# Nanobody design against a clostridial sigma factor domain

The target is an RNA polymerase sigma factor 70 region 4 type 2 domain-containing protein from Clostridia.

Target sequence, possibly a single domain: MKSGLNIDNEIIFFAYKFAYRLCGNRKAAEKLVEFSIEGHYKHCQDNSLLLLKGIWQEFVKYYGFIEFQEGAEVQKILLSLPVQLRCGVILKDIFKYDYEQIAQVLSITPQEVQKIVAQGRRRVVASRKMLTEETIKG

Starting nanobody, numbered sequentially along the chain: QVQLVEYGGGSVQAGGYLRLSCVASGSISSILASGWYRQAPGKERELVASITDDDRTNYADSVKGRFTISRDNAKNTVYLQMNSLKPEDTAVYYCAALLRRDVGSKYWGQGTQVTVSS

Computed backbone of the complex, before any changes:
């Protein structure tokens, strides 16, 4: 069915939520999901980690040169991270995956994931402290 | 690992055209995407165009319809065809690449000057 682009609404919403956190832009996230479904969906229907891996690979390939700067303060903090740190923090702290699952998505070792997440968290904490200090001053 | 060298810069009158080349050497099979950036004096470097290893393209709004990015795998070269040049296109143009093994890092060429006179 054509409206069956929503056949697996839960999968589409899941893909969109991840894509949105990477991009911070609705149209870019929708396009990223479109690219990923065309290339990966048939192979990833029963495995959400393979779907996320596909979305991540398309993001790096298609949007790796593009700087996004939109969204609320939390999304802006995410966008300030180098893309690999951003993806790691999103998967760990928003999607609640463990290091082995994230390693499959990023195609790196679980030990490398641990370092990436730690580094990303430190940058998020530093950015939140700056925002808090500006609010107190202002 | 990957070395990028830009060619084809120069001076041209408004309304003219130039074709830039970016020749890649080294571990070129690991390139996922290539891009062209430009930086005018006193301005931030901005993305002009990009192309993926499966030929999907992206363009800055300011150059759509005038610039075309393409690649030739046999020559390990990415091109930027710049038509209908305007003085606002004056900048140093940089080639950039994204590699499979070093996700999140951009590799840069040395840049080539493009000057468009009125």
């Amino acid at each position: 069915m054509k409206s069956g682009l929503n056949i697996d609404n839960e999968i589409i919403f899941f893909a969109y939520k991840f894509a949105y956190r990477l991009c911070g832009n609705r149209k870019a996230a929708e396009k990223l999901v479109e690219f990923s479904i065309e290339g990966h969906y048939k192979h990833c229907q029963d495995n959400s980690l393979l779907l996320l891996k596909g979305i991540w690979q398309e993001f790096v390939k298609y949007y790796g040169f593009i700087e996004f700067q939109e969204g609320a303060e939390v999304q802006k903090i995410l966008l300030s991270l180098p893309v690999q740190l951003r993806c790691g923090v999103i998967l760990k702290d928003i999607f609640k995956y463990d290091y082995e699952q994230i390693a499959q998505v990023l195609s790196i070792t679980p030990q490398e994931v641990q370092k990436i997440v730690a580094q990303g968290r430190r940058r998020v904490v530093a950015s939140r402290k700056m925002l808090t200090e500006e609010t107190i001053k202002g | 690992q990957v070395q990028l060298v830009e060619y084809g810069g120069g001076s041209v009158q408004a309304g003219g055209y130039l074709r830039l080349s970016c020749v890649a050497s080294g571990s070129i099979s690991s390139i996922l995407a290539s891009g062209w950036y430009r930086q005018a004096p006193g301005k931030e470097r901005e993305l002009v165009a990009s192309i993926t290893d499966d030929d999907r393209t992206n363009y800055a709004d300011s150059v759509k319809g005038r610039f075309t990015i393409s690649r030739d795998n046999a020559k390990n070269t990415v091109y930027l065809q710049m038509n209908s040049l305007k003085p606002e296109d004056t900048a140093v143009y940089y080639c950039a690449a994204l590699l499979r093994r070093d996700v999140g890092s951009k590799y840069w060429g040395q840049g080539t000057q493009v000057t468009v006179s009125s």

All structures and binding changes described here are computational predictions, not experimental observations.

## CDR1 and CDR3 around target Val60, Lys61 and Phe65

The first step puts serine in place of Ala33 in the binder's CDR1, and the modelled interaction gets stronger. Alanine rests against target Phe65, whereas serine forms a hydrogen bond with the backbone of target Lys61. The hydroxyl probably helps by reaching a polar partner while adding little bulk. This design becomes the template, the best so far and the basis for further changes.

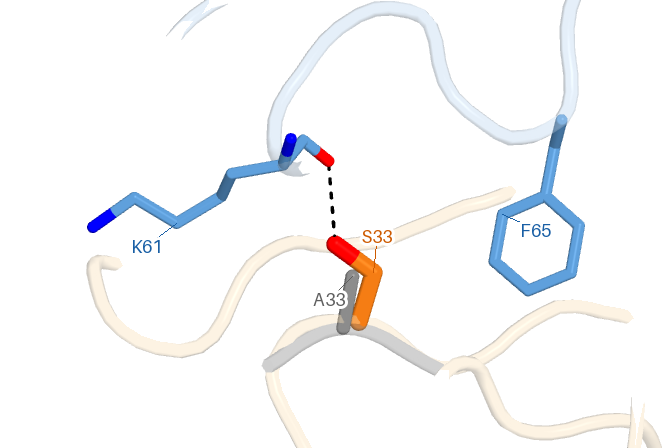
Serine in place of Ala33 near target Lys61 and Phe65, with the old side chain gray, the new one orange and target residues blue. Throughout, dashed lines are the polar contacts of just the one model drawn; the discussion ignores those that don't recur across predictions.

Next come threonine in place of Ser34 in CDR1 and proline in place of Val103 in CDR3. The pair brings a predicted gain and is carried forward. Binder residue 34 only grazes target Phe65 in either form. Proline keeps valine's contacts with target Trp56 and Val60 but drops Gln84. Elsewhere, binder Leu32 meets target Lys61, and binder Asn58 leaves target Ile66. Proline may stiffen the loop against a nonpolar patch, though neither change is tested alone.

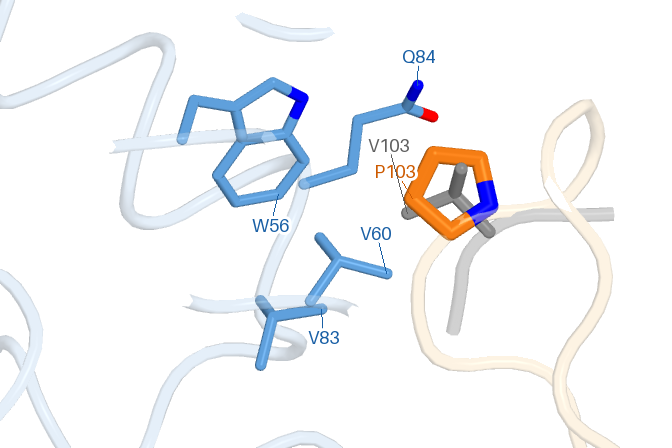
Proline in place of Val103, with target Trp56, Val60, Val83 and Gln84.

With isoleucine in place of Ala97 in CDR3, the nanobody is predicted to bind worse, so alanine stays. Both residues make only marginal contact with target Phe65, and binder Asn58 regains target Ile66. These contacts do not explain the loss.

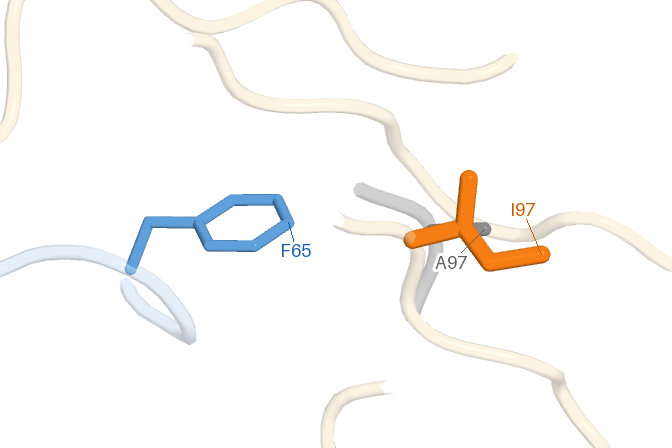
Isoleucine in place of Ala97, with target Phe65.

Alanine in place of Gly35 in CDR1 leaves predicted binding about the same. The added methyl group settles against target Phe65, which glycine hardly reaches, but that contact alone brings no evident benefit. The template keeps glycine.

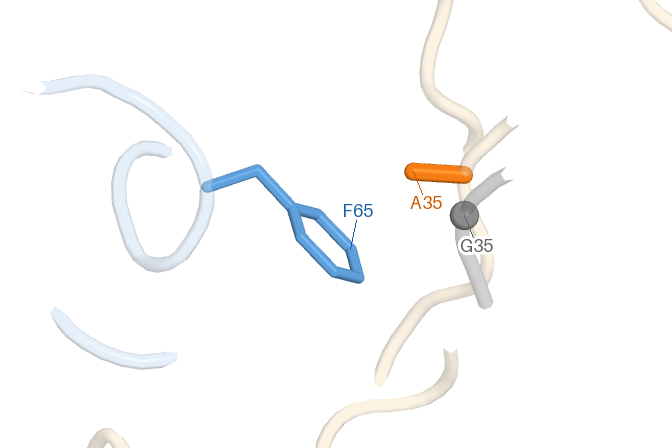
Alanine in place of Gly35, with target Phe65.

The next step combines isoleucine in place of Leu32 and alanine in place of Gly35, both in CDR1, with methionine in place of Leu98 in CDR3. The modelled interaction strengthens, and all three enter the template. Ile32 keeps target Lys61 and adds Val60, while Ala35 again meets target Phe65. Met98 retains leucine's contacts with target Gly64 and Phe65 and also reaches Val60. Binder Tyr37, in the framework, recovers the hydrogen bond to the target Phe65 backbone seen in the starting design, while binder Ser50 loses contact with that residue.

Since Ala35 is neutral alone, fuller nonpolar coverage of target Val60 is a plausible source of the gain. The shares of Ile32 and Met98 cannot be separated, and alanine may contribute in their company.

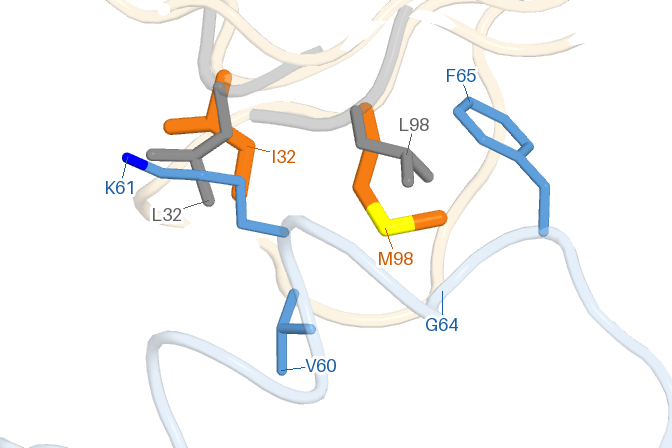
Methionine in place of Leu98 and isoleucine in place of Leu32, with target Val60, Lys61, Gly64 and Phe65.

## CDR2 and CDR3 along the target helix from Trp56 to Tyr62

Glycine in place of Asp54 and tyrosine in place of Arg56, both in CDR2, come together with valine in place of Pro103. The result is a large predicted loss, and none is kept. Tyrosine preserves arginine's packing against target Phe35 and Tyr62 but cannot form its salt bridge to Glu58. Glycine gives up a faint contact with target Lys61, and valine touches the same residues as proline. Binder Ser33 also loses its hydrogen bond, and binder Asn58 loses packing and a hydrogen bond with target Tyr62. The thinner polar network is a likely cause, though no single change can be blamed.

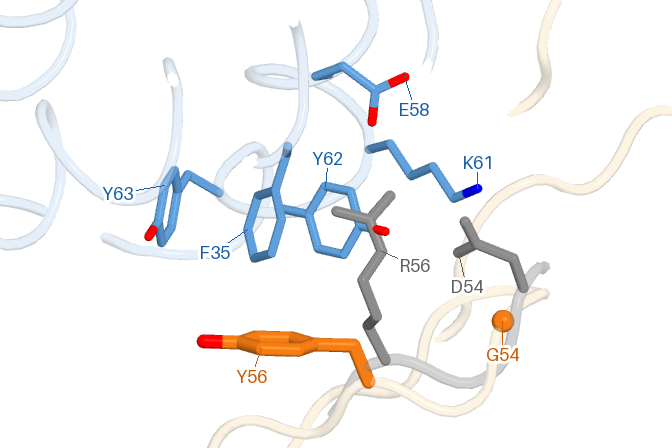
Tyrosine in place of Arg56 and glycine in place of Asp54, with target Phe35, Glu58, Lys61, Tyr62 and Tyr63.

A design with leucine in place of Thr52 in CDR2 and glycine in place of Pro103 is predicted to bind far worse and is set aside. In the template, Thr52 lies against target Lys61 and Tyr62, and Pro103 against target Trp56 and Val60. The variant cannot be placed reliably on the target, so its contacts are unknown. Leucine might crowd the helix, while glycine might loosen CDR3 and remove useful nonpolar surface.

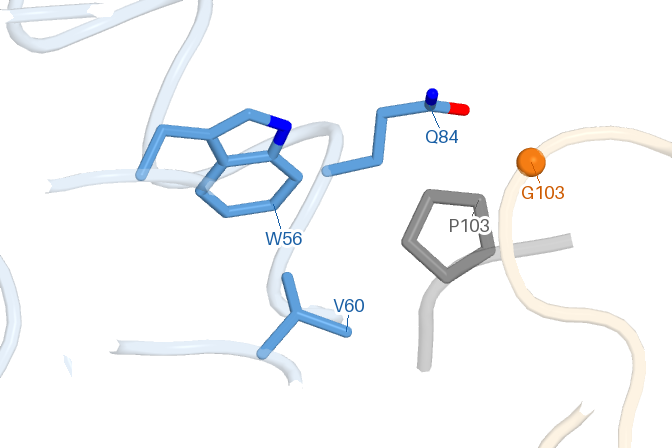
Glycine in place of Pro103, laid onto the template's pose, with target Trp56, Val60 and Gln84.

Methionine in place of Arg56, as a single change, makes the modelled interaction much weaker. Methionine still touches target Tyr62 but loses Phe35 and the salt bridge to Glu58. The effects spread: binder Ile32 leaves target Val60, and binder Ser33 and Tyr37 lose their hydrogen bonds to the target backbone. New contacts from binder Ser33 and Ser50 to target Phe65, and a hydrogen bond from binder Asp54 to target Tyr62, do not compensate. Arginine stays, its charge and reach apparently outweighing any repulsion from nearby target Lys61.

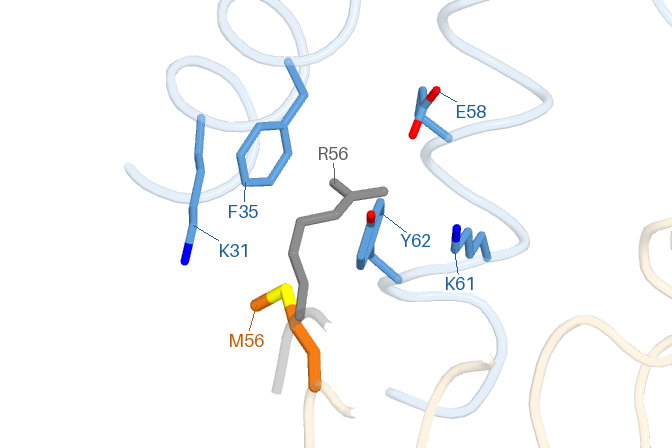
Methionine in place of Arg56, with target Lys31, Phe35, Glu58, Lys61 and Tyr62.

With asparagine in place of Asp53 in CDR2, predicted binding is essentially unchanged, and the template keeps aspartate. The salt bridge to target Lys61 becomes a hydrogen bond, while neighbouring binder Asp54 takes up a salt bridge with that lysine. The charge at position 53 may be dispensable because another acid can stand in.

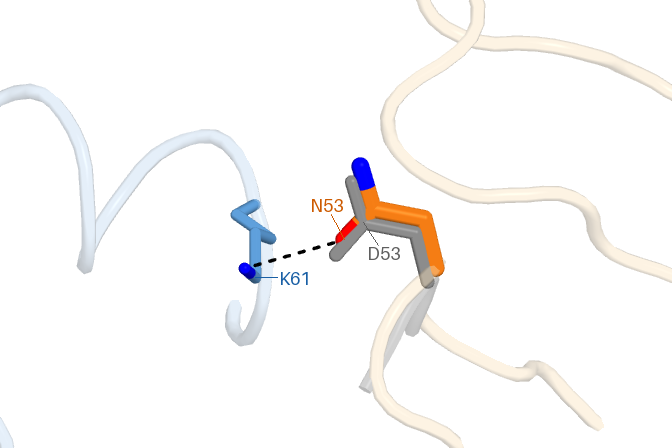
Asparagine in place of Asp53, with target Lys61.

## The CDR3 and CDR1 side chains facing target Val60 to Phe65

Proline in place of Met98 gives a predicted loss and is not adopted. The short ring keeps target Phe65 but no longer reaches Val60 or Gly64. Binder Ile32 also loses target Val60, and binder Tyr37 loses its hydrogen bond. Added packing of binder Ser33 against target Lys61 and Phe65, and of binder Ser50 against Phe65, is not enough. Position 98 seems to need length, and proline may also distort the local backbone.

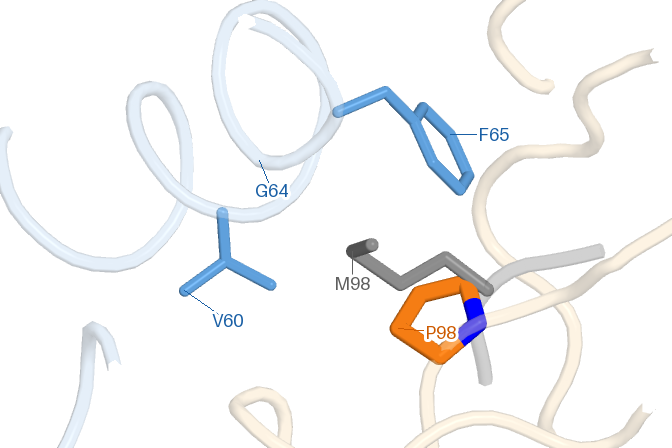
Proline in place of Met98, with target Val60, Gly64 and Phe65.

The following step puts leucine in place of Ile32, leucine in place of Ser33 and isoleucine in place of Pro103. The modelled interaction weakens sharply, and the template stands. The replaced residues cover target Trp56, Val60 and Lys61, but no dependable binding arrangement emerges for their substitutes. Leu32 is tolerated in earlier templates, which points tentatively to the other changes. Leucine at 33, in particular, adds bulk and lacks the hydroxyl suited to the target Lys61 backbone.

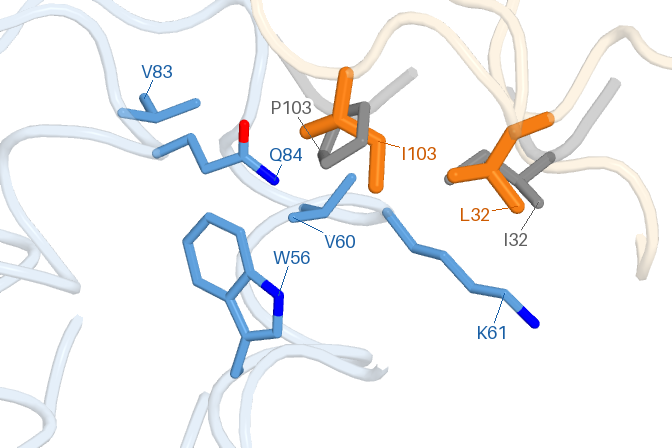
Isoleucine in place of Pro103 and leucine in place of Ile32, with target Trp56, Val60, Lys61, Val83 and Gln84.

Tryptophan in place of Ser33, together with leucine in place of Thr34, produces a large predicted loss, and both are dropped. In the template, serine bonds to the target Lys61 backbone and threonine just brushes target Phe65. The new complex is too uncertain to read contacts from. An indole ring may not fit where serine sits, although leucine could also disturb CDR1.

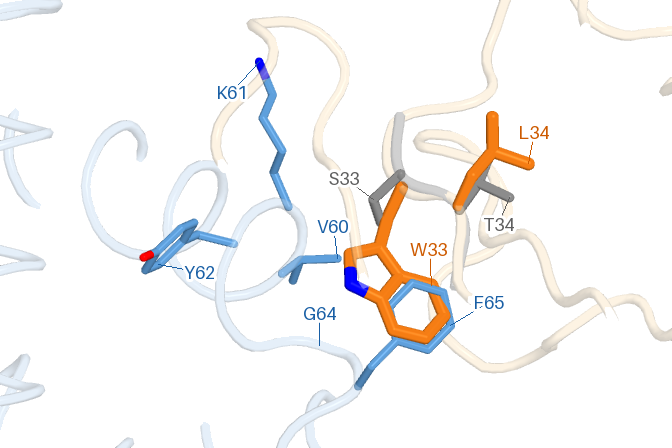
Tryptophan in place of Ser33 and leucine in place of Thr34, laid onto the template's pose, with target Val60, Lys61, Tyr62, Gly64 and Phe65.

## The aromatic patches at target Tyr62 and Trp56

With histidine in place of Arg56 and phenylalanine in place of Asn58, both in CDR2, the design is predicted to bind worse and is not kept. Histidine retains target Tyr62 but loses Phe35 and the Glu58 salt bridge. Asparagine hydrogen-bonds to the backbone and side chain of target Tyr62 and lies against it and Ile66, whereas phenylalanine keeps only Ile66. Binder Ser33 loses its hydrogen bond too. Binder Asp54 gains a salt bridge to target Lys61 and a hydrogen bond to Tyr62, apparently too little to replace the lost polar contacts.

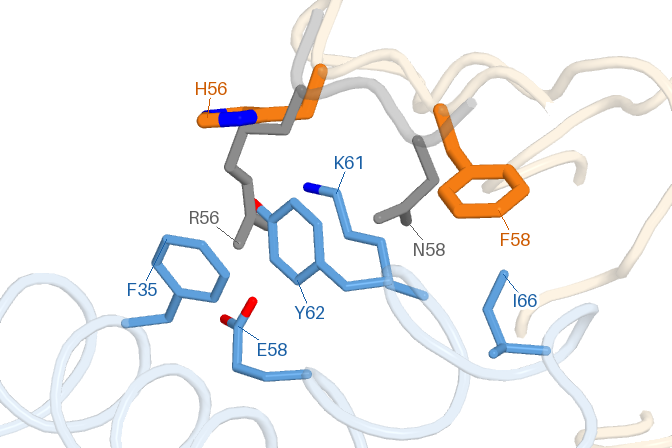
Histidine in place of Arg56 and phenylalanine in place of Asn58, with target Phe35, Glu58, Lys61, Tyr62 and Ile66.

CDR3 then receives phenylalanine in place of Ala96, histidine in place of Met98 and tryptophan in place of Pro103. Predicted binding falls steeply, leaving the template as it is. Ala96 sits at the fringe of target Phe65, while Met98 and Pro103 together cover target Trp56, Val60, Gly64 and Phe65. No trustworthy placement is found for the variant, so crowding by the aromatic rings is only a possible explanation.

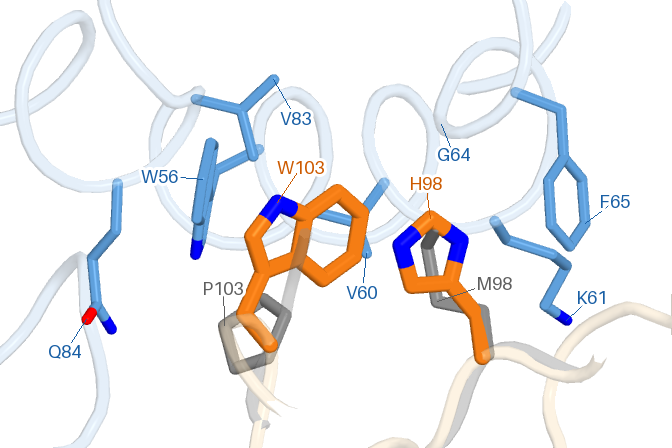
Tryptophan in place of Pro103 and histidine in place of Met98, laid onto the template's pose, with target Trp56, Val60, Lys61, Gly64, Phe65, Val83 and Gln84.

Asparagine in place of Ser33, paired with tryptophan in place of Pro103, makes the modelled interaction far weaker, and neither is retained. Asparagine keeps the hydrogen bond to the target Lys61 backbone and adds contact with Phe65. Tryptophan touches target Trp56 but loses Val60. Binder Asp54 gains a hydrogen bond to target Tyr62, but binder Thr52 leaves that residue, binder Tyr37 loses its hydrogen bond and binder Arg56 its salt bridge. Such scattered losses suggest that one or both larger side chains shift the whole nanobody.

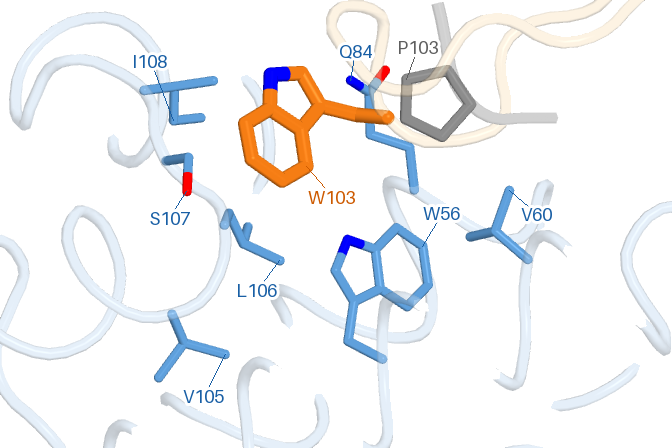
Tryptophan in place of Pro103, with target Trp56, Val60, Gln84, Val105, Leu106, Ser107 and Ile108.

## The whole interface

The best design is the template from the fifth step, carrying Ile32, Ser33, Thr34, Ala35, Met98 and Pro103. It is predicted to bind far better than the starting nanobody, and its interface is modelled with confidence.

Final sequence: QVQLVEYGGGSVQAGGYLRLSCVASGSISSIISTAWYRQAPGKERELVASITDDDRTNYADSVKGRFTISRDNAKNTVYLQMNSLKPEDTAVYYCAAMLRRDPGSKYWGQGTQVTVSS

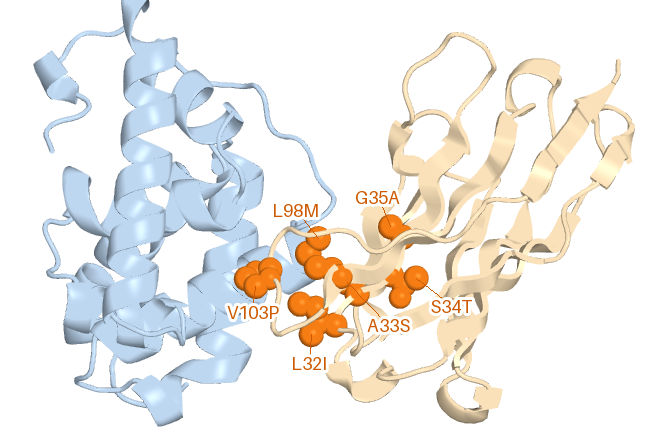
The final complex, with the target pale blue, the binder pale orange and side chains that differ from the start as orange spheres.

The predictions favor a binder that surrounds Phe65 in the target's loop, here with Ala35, Tyr37, Leu47, Met98 and Lys106. They also favor nonpolar cover over Val60 in the target's helix, supplied by a branched residue at binder position 32, a long flexible one at 98 and a compact proline at 103, which also meets target Trp56. Support for these three choices comes mostly from combined changes.

Single changes support a small hydrogen-bonding serine at binder position 33, facing the target Lys61 backbone, and arginine at 56, reaching target Phe35, Glu58 and Tyr62. Binder Thr52, Thr57 and Asn58 complete the contacts around target Tyr62, and position 53 accepts aspartate or asparagine opposite target Lys61.

The predictions argue against replacing binder Arg56, and against isoleucine at 97 or proline at 98. Bulky residues at 33 and 103 also look best avoided: although tested only in combinations, every design carrying one shows a large predicted loss.